Client: The target is the Trp repressor from Gammaproteobacteria: MKRRSLEPLQPRAQAEEGLCRALLAMRDVGEMRAFLRDLCTPAEVEALVDRWSVVPHLLAGTPYREIHDLTAVSITTVGRVARYLNQGNGGYLAAAARAQQSRKPRRAADASIEPGLSCRAADAKAKPDKPRRAAQVRA

The starting antibody Fv, with its heavy chain (HC) and light chain (LC) each numbered sequentially, is: VH: QVQLVQSGAEVKKPGASVKVSCKASGYTFILAGIHWVRQAPGQGLEWMGWIFPGYDITNYAQKVQGRVTMTADTSTSTAYMDLRSLRSDDTAVYYCARLQFLLGIQVWGQGTTVTVSS VL: DIVMTQTPLSLSVTPGQPASISCKSSQSLLDFDGKNKLYWYLQKPGQPPQLLIYEASNRFSGVPDRFSGSGSGTDFTLKISRVEAEDVGIYYCMQYLQFPLTFGQGTKVEIK

A model of the two together, with the target as the first chain:
């Protein structure tokens, strides 16, 4: 992606934190949906929804070929989500621990997640490489 | 630690049903799939099916399709396998097992012996 | 269904000697993520199976380094560099490329 010709006054990390704080200010699904729809194009929202929809299936152990069939999400996207669930920043796992509880309202279940995955270490931070930016949400 | 504790041994007659329980602890039950695998005496391992408790998604092996129902009670973190119309060749040890992402099936219950005799 | 064929079905080994078990699948287990969805289990007498090797070649935590897995596509091998008494049991390969999950017939390893 080509960088803009004019640099913003605010450091990139500070601007990212500002967005994260705005997301955290949303109080319910209705407010969050409205914010995402204002912030994103319809295509961007669809891409975010696609990526998220794959996470529960990966945790469930659904074979990758079936995830594509069940979700219509591209094989490339399934692979990317799997990689970040394994070797990412821990955001997918943290969200899955919270969000899946509310999707099954029958009886209250254990809300806590046991991170059996080994990837939760350390790497909350500082990838030295410059990843692609604006459209990616990283925890 | 992650544990799967199964119900006790069952003796059944042909045509009856059996329901084996698998109580999970040490992890968030709705975030991992539970597989059921059986082993007839002196034989190898045979996959019977799988349930994802978070979405009530199941997949059953064709050999037992129509005779098996796998369910989960998220309030007690317990998975169940109900096998109906039992036959003598259903005599086996039945295992529940939890999948962990990337590692595959790696935590197994202690097994439940089901004997079907006429 | 993917058929998994193990050879040999039985193996008697002098303690301290190597052992090798072959597993062949009826179709490639290489997934689009570049990983072979092949897993090795040991079932010791009177116990449930326990995971040894995941994704063809990775040792599970706590598995001794005398165990190694290799292979790709349709041909896979489990090797034990020096068999010990605690290694006695039945070894299974399993594929997790697609449902239904399928196992090899098992290889019984005994000490002479």
């Amino acid at each position: 992606m080509k960088r803009r010709s004019l640099e913003p006054l605010q450091p990139r990390a500070q601007a990212e934190e500002g967005l994260c704080r705005a997301l955290l200010a949303m109080r319910d699904v209705g407010e969050m949906r409205a914010f995402l729809r204002d912030l994103c194009t319809p295509a961007e929202v669809e891409a975010l929804v696609d990526r998220w929809s794959v996470v529960p299936h990966l945790l469930a152990g659904t074979p990758y070929r079936e995830i594509h069939d069940l979700t219509a999400v591209s094989i490339t996207t399934v692979g990317r989500v799997a990689r970040y669930l394994n070797q990412g920043n821990g955001g997918y796992l943290a969200a899955a621990a919270r969000a899946q509880q509310s999707r099954k309202p029958r009886r209250a279940a254990d809300a806590s997640i046991e991170p059996g995955l080994s990837c939760r270490a350390a790497d909350a931070k500082a990838k030295p490489d410059k990843p692609r930016r604006a459209a990616q949400v990283r925890a | 630690q992650v544990q799967l504790v199964q119900s006790g041994a069952e003796v059944k007659k042909p045509g009856a049903s059996v329901k084996v329980s698998c109580k999970a602890s040490g992890y968030t039950f709705i975030l991992a799939g539970i597989h059921w695998v059986r082993q007839a005496p002196g034989q190898g391992l045979e996959w019977m099916g799988w349930i994802f408790p978070g979405y009530d998604i199941t997949n059953y092996a064709q050999k037992v399709q129509g005779r098996v129902t796998m369910t989960a009670d998220t309030s007690t973190s317990t998975a169940y396998m109900d096998l109906r119309s039992l036959r003598s060749d259903d005599t086996a040890v039945y295992y529940c097992a939890r999948l962990q992402f990337l590692l595959g099936i790696q935590v197994w219950g202690q097994g439940t012996t089901v004997t079907v005799s006429s | 269904d993917i058929v998994m064929t193990q050879t040999p079905l039985s193996l008697s080994v002098t303690p301290g000697q190597p052992a090798s078990i072959s597993c062949k699948s009826s179709q490639s287990l290489l997934d689009f993520d570049g990983k072979n969805k092949l897993y090795w289990y040991l079932q010791k007498p009177g116990q449930p199976p326990q995971l040894l090797i995941y994704e063809a070649s990775n040792r599970f935590s706590g598995v001794p380094d005398r165990f190694s897995g290799s292979g790709s596509g349709t041909d896979f091998t489990l090797k034990i560099s020096r068999v010990e008494a605690e290694d006695v049991g039945i070894y299974y390969c399993m594929q997790y490329l697609q449902f239904p999950l399928t196992f090899g017939q098992g290889t019984k390893v005994e000490i002479k």

Consultant: Every structure and change in binding here comes from computation, not measurement.

Client: Does changing HC leucine 102 to serine strengthen the binder's hold on the target?

Consultant: No, predicted binding stays roughly where it is. In CDR-H3, the leucine rests against target Asn86, which serine only grazes. The binder shifts and gains contacts, including a salt bridge from LC Asp31 to target Arg65, which may offset the loss. The starting design remains our template.

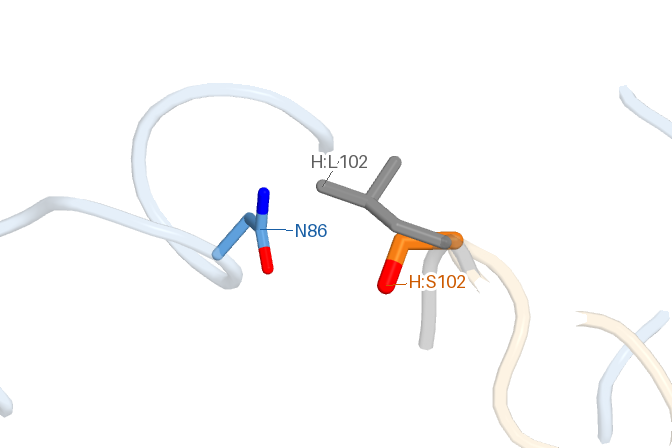
HC leucine 102 to serine near target Asn86, with the old side chain in gray overlaid on the new pose, the new one in orange and target residues in blue. These views use one predicted model apiece and draw its polar contacts as dashes; the text counts only contacts that most of the models share.

Client: Does the LC lysine 37 to isoleucine mutant enhance binding?

Consultant: No, it reduces predicted binding, so the template keeps lysine. This CDR-L1 residue only brushes target Tyr64, and the mutant cannot be placed reliably on the target, so the contacts leave the loss unexplained.

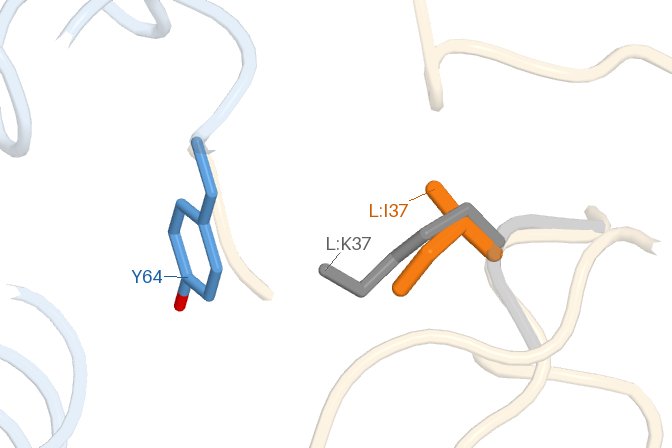
LC lysine 37 to isoleucine, overlaid on the earlier pose beside target Tyr64.

Client: Would one anticipate LC phenylalanine 99 to asparagine binding less well than the template?

Consultant: No, comparable binding is anticipated. Although the pose moves, either side chain at this CDR-L3 position lies against target Pro63 and Glu66, suggesting that the ring is dispensable. The template is unchanged.

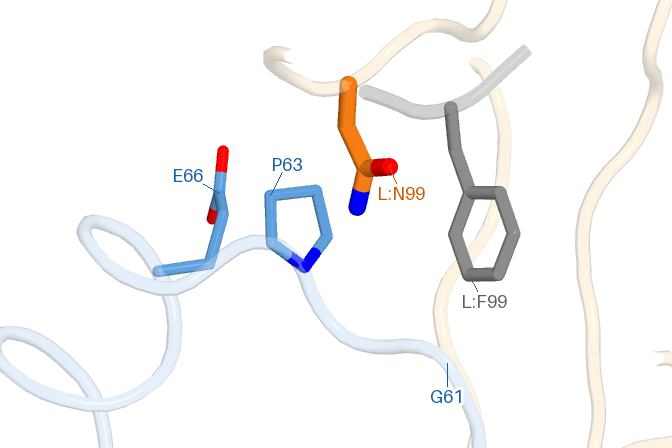
LC phenylalanine 99 to asparagine, with target Gly61, Pro63 and Glu66.

Client: Does HC tyrosine 55 to tryptophan tighten the hold?

Consultant: No, modelled binding is about the same, and tyrosine stays. Both of these CDR-H2 rings meet target Pro56. As the binder resettles, tryptophan trades target Arg103 for Gln100, apparently an even exchange.

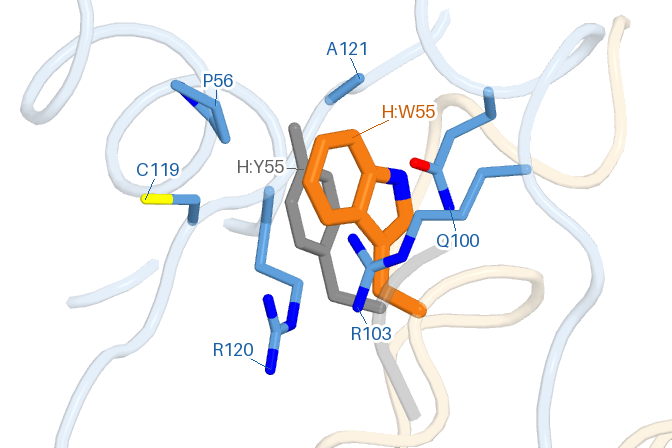
HC tyrosine 55 to tryptophan, overlaid in the new pose with nearby target residues including Pro56, Gln100 and Arg103.

Client: Is binding enhanced in the HC glycine 33 to tyrosine mutant?

Consultant: No, it is predicted to fall, so we keep glycine. This CDR-H1 residue lightly touches target Leu59 and Ala60. A large ring may not fit where the loop approaches so closely, but the mutant has no dependable pose to confirm that.

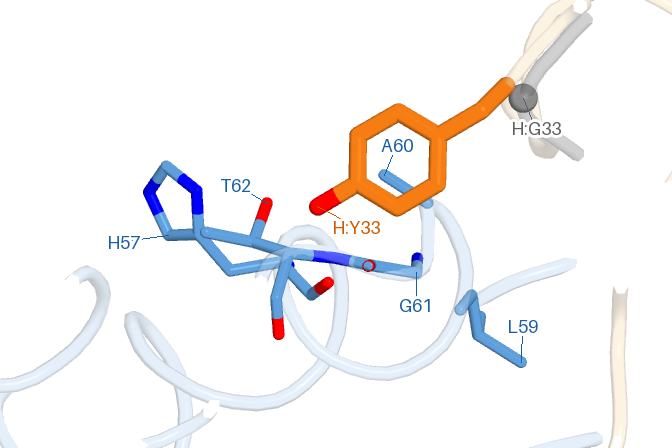
HC glycine 33 to tyrosine, overlaid on the earlier pose near target Leu59, Ala60 and Gly61.

Client: Would one expect weaker binding from HC glycine 54 to tryptophan?

Consultant: No, one would expect better binding. Glycine at this CDR-H2 position scarcely reaches target Lys104. Tryptophan lies against target Pro56, Ala99, Gln100 and Arg103, and its backbone hydrogen-bonds to that arginine. The pose adjusts, bringing HC Leu31 onto target Pro56 and Leu59 while some packing is lost, including that of HC Phe101 on target Leu58. The broad indole probably repays those losses by covering surface that glycine leaves bare. This mutant becomes the template.

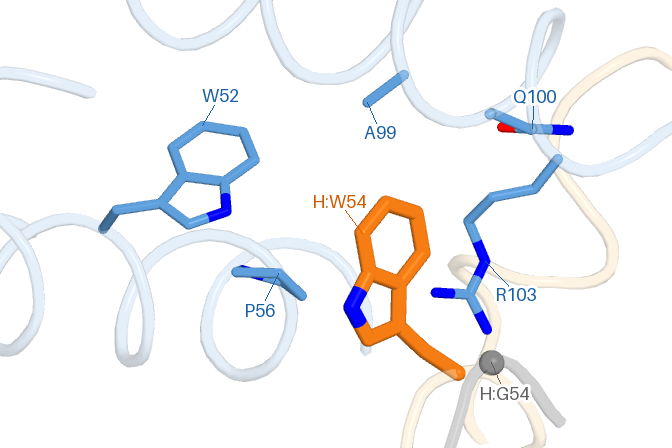
HC glycine 54 to tryptophan, overlaid in the new pose with target Trp52, Pro56, Ala99, Gln100 and Arg103.

Client: Does HC leucine 99 to serine strengthen the interaction?

Consultant: Yes, it strengthens predicted binding. In CDR-H3, leucine makes only glancing contact with target Ala60 and Gly61, whereas serine hydrogen-bonds to the backbone of Ala60. A small hydroxyl side chain plausibly suits this polar backbone better than a bulky hydrocarbon does. The shift costs some contacts, but HC Phe101 gains packing against target Leu58 and Leu85 and a backbone hydrogen bond with Leu59. Serine joins HC Trp54 in the template.

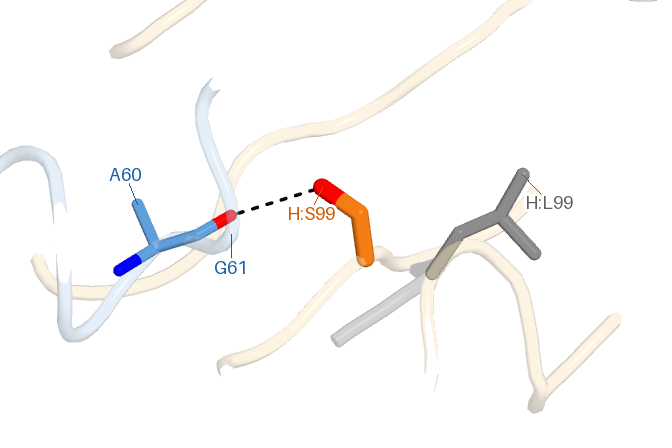
HC leucine 99 to serine, overlaid in the new pose with target Ala60 and Gly61.

Client: Does the HC asparagine 59 to serine mutant improve binding?

Consultant: No, computed binding is essentially unaltered. This CDR-H2 asparagine has no consistent partner in the template, and serine merely skims target Arg138 in a shifted pose. Little seems gained or lost, and asparagine stays.

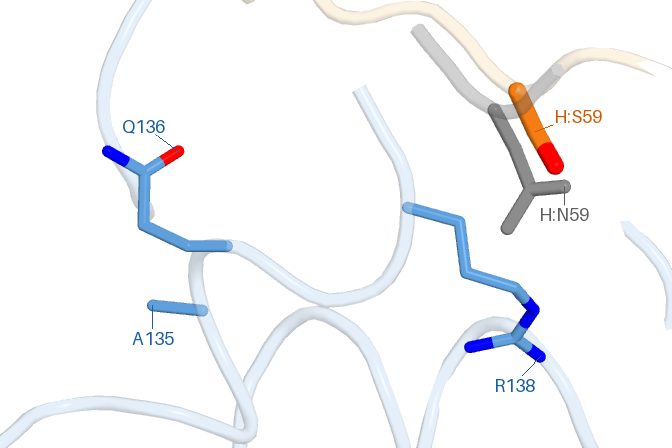
HC asparagine 59 to serine, with target Ala135, Gln136 and Arg138.

Client: Would one anticipate HC serine 99 to threonine weakening binding?

Consultant: No, similar binding is anticipated. Threonine keeps the hydrogen bond to the backbone of target Ala60 and adds packing against Ala60 and Gly61. Elsewhere, contacts are exchanged: HC Trp50 gains a hydrogen bond to target Ala60, for example, while HC Phe101 loses its bond with target Leu59. The hydroxyl that both side chains share is probably what matters. The template retains serine.

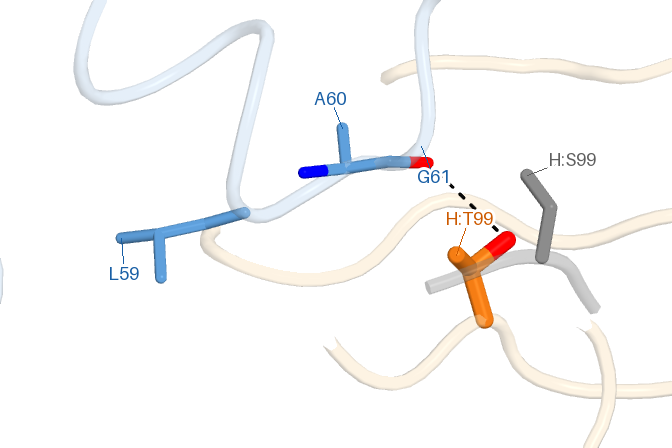
HC serine 99 to threonine, with target Leu59, Ala60 and Gly61.

Client: Does HC phenylalanine 52 to asparagine strengthen the binder's grip?

Consultant: Yes, predicted binding is far stronger. The CDR-H2 phenylalanine spans target Pro56, His57 and Ala60, while asparagine touches only Ala60. As the binder moves, HC Trp50 hydrogen-bonds to that alanine's backbone, HC Leu31 reaches target Ala97, and HC Leu102 meets target Asn86, although HC Leu31 and HC Phe101 lose backbone hydrogen bonds. My inference is that the ring, despite its own contacts, keeps its neighbors from seating well. Asparagine goes into the template.

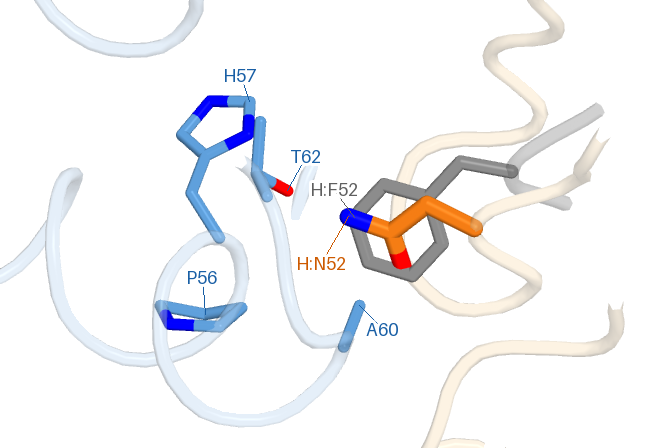
HC phenylalanine 52 to asparagine, with target Pro56, His57, Ala60 and Thr62.

Client: Does the HC alanine 32 to glycine mutant enhance binding?

Consultant: No, modelled binding hardly changes. The pose shifts, but either CDR-H1 residue only brushes target Leu59 and Ala60, so the methyl group seems to contribute little. We keep alanine.

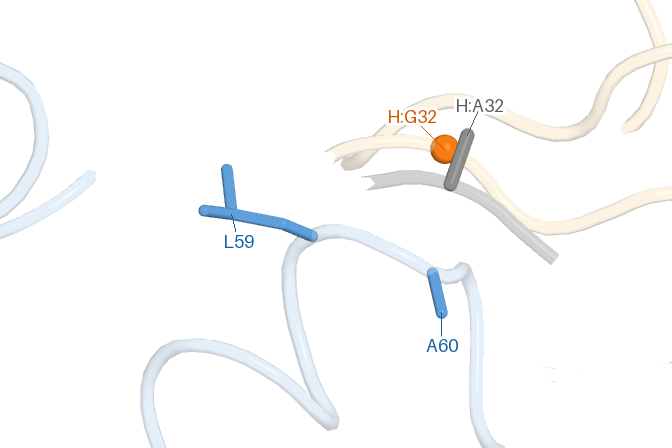
HC alanine 32 to glycine, beside target Leu59 and Ala60.

Client: Would HC alanine 32 to serine be expected to bind less well than the template?

Consultant: No, comparable binding is expected. Serine has the same faint contact with target Leu59 and Ala60, and its hydroxyl finds no partner on the target even as the binder moves. The substitution is set aside.

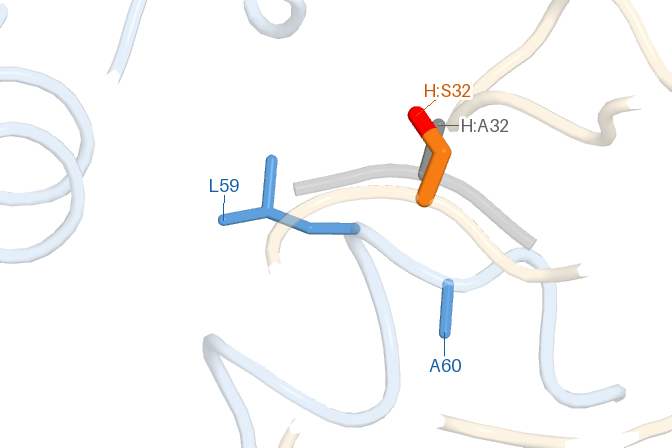
HC alanine 32 to serine, beside target Leu59 and Ala60.

Client: Does HC leucine 31 to isoleucine give a firmer hold?

Consultant: No, predicted binding stays about level. Leucine in CDR-H1 covers target Ala96 and Ala97, and isoleucine keeps only Ala96. The altered pose brings gains, such as LC Phe32 against target Tyr64, and losses, such as the backbone hydrogen bond between HC Gly33 and target Ala60. These may cancel out, and leucine remains.

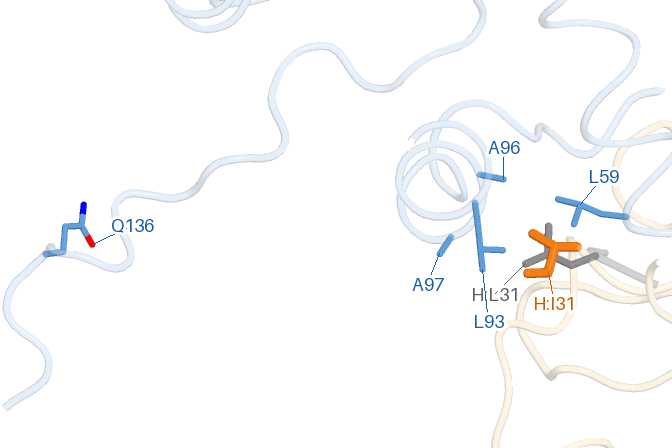
HC leucine 31 to isoleucine, with target residues including Leu59, Ala96 and Ala97.

Client: Does the HC asparagine 52 to tyrosine mutant enhance binding?

Consultant: No, it greatly reduces predicted binding. Asparagine touches only target Ala60, while tyrosine also covers Pro56 and His57 and hydrogen-bonds to the backbone of Pro56. Yet the binder shifts, HC Gly33 and HC Trp50 lose their hydrogen bonds to target Ala60, and HC Leu31 leaves target Ala97. As with phenylalanine, a ring here appears to make its contacts at its neighbors' expense. The template keeps asparagine.

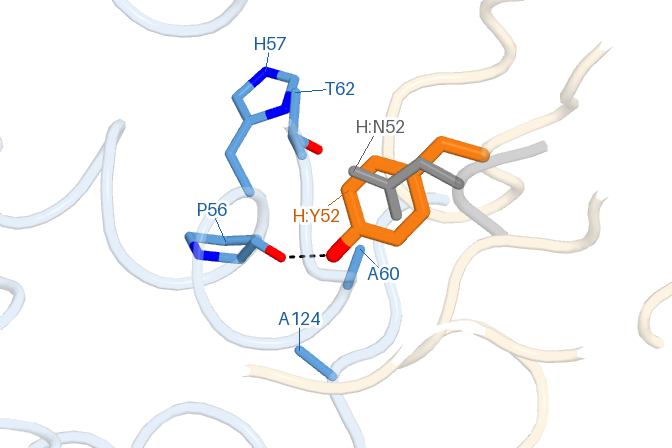
HC asparagine 52 to tyrosine, with target residues including Pro56, His57 and Ala60.

Client: Would one anticipate poorer binding from HC proline 53 to isoleucine?

Consultant: No, much the same binding is anticipated. Neither residue at this CDR-H2 position has a lasting contact with the target. HC Asn52 gains a hydrogen bond to target His57 and LC Phe32 meets target Arg65, but without evident benefit, so proline stays.

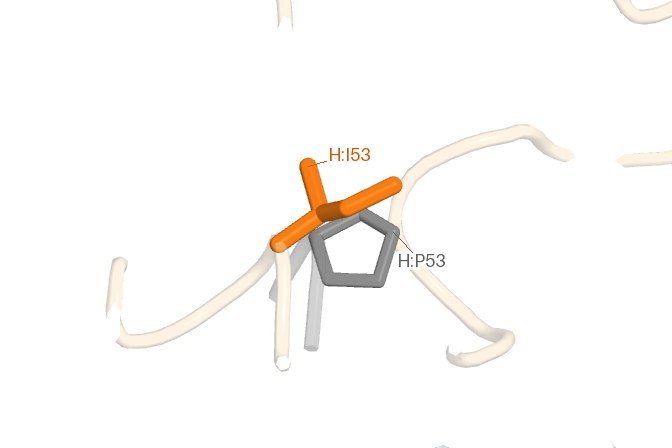
HC proline 53 to isoleucine, with no target residue near enough to draw.

Client: Does LC phenylalanine 99 to leucine strengthen binding?

Consultant: No, computed binding stays roughly where it is. Like phenylalanine and asparagine, leucine sits against target Pro63 and Glu66, which points to a tolerant position. In the shifted pose, HC Phe101 gains a backbone hydrogen bond with target Leu59 while HC Trp50 loses its bond to target Ala60. The template stands.

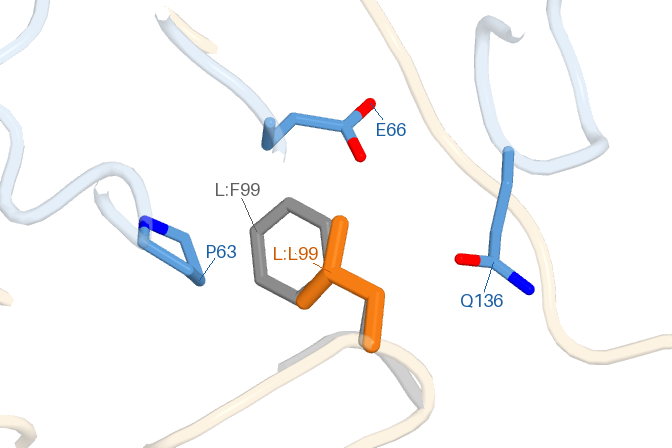
LC phenylalanine 99 to leucine, overlaid in the new pose with target Pro63, Glu66 and Gln136.

Client: Which design ranks best overall?

Consultant: The one combining HC glycine 54 to tryptophan, HC leucine 99 to serine and HC phenylalanine 52 to asparagine. It is predicted to bind far better than the start, and its interface is modelled with confidence. Its sequence is: VH: QVQLVQSGAEVKKPGASVKVSCKASGYTFILAGIHWVRQAPGQGLEWMGWINPWYDITNYAQKVQGRVTMTADTSTSTAYMDLRSLRSDDTAVYYCARSQFLLGIQVWGQGTTVTVSS VL: DIVMTQTPLSLSVTPGQPASISCKSSQSLLDFDGKNKLYWYLQKPGQPPQLLIYEASNRFSGVPDRFSGSGSGTDFTLKISRVEAEDVGIYYCMQYLQFPLTFGQGTKVEIK

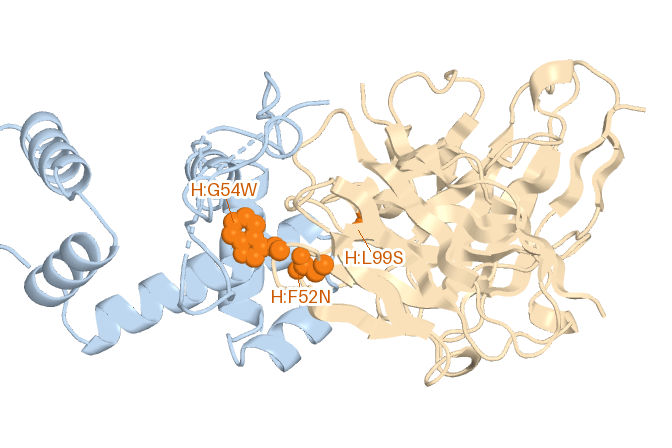
The whole final complex, with the target in pale blue, the binder in pale orange and the side chains that differ from the start as orange spheres.

Client: What does this target want from a binder?

Consultant: The predictions favor a close, polar approach to the backbone at target Ala60 and Gly61. HC Gly33, HC Trp50 and HC Ser99 hydrogen-bond to the former, and LC Tyr96 to the latter. Serine or threonine suits HC position 99, and compact asparagine suits HC position 52.

Around that center, they favor aromatic and aliphatic side chains against the target's helices. HC Trp54 covers target Trp52, Pro56, Ala96, Ala99 and Gln100, while HC Phe101 meets target Leu58, Ala82, Leu85 and Asn86. HC Leu31 and HC Tyr55 add packing and tolerate similar residues. HC positions 32, 53, 59 and 102 and LC position 99 accept the substitutions tried with little predicted effect.

The predictions argue against phenylalanine or tyrosine at HC position 52 above all, and also against tyrosine at HC position 33, glycine at HC position 54, leucine at HC position 99 and isoleucine at LC position 37. Bulk seems to pay where it covers open surface, and to cost where it disturbs the fit around target Ala60.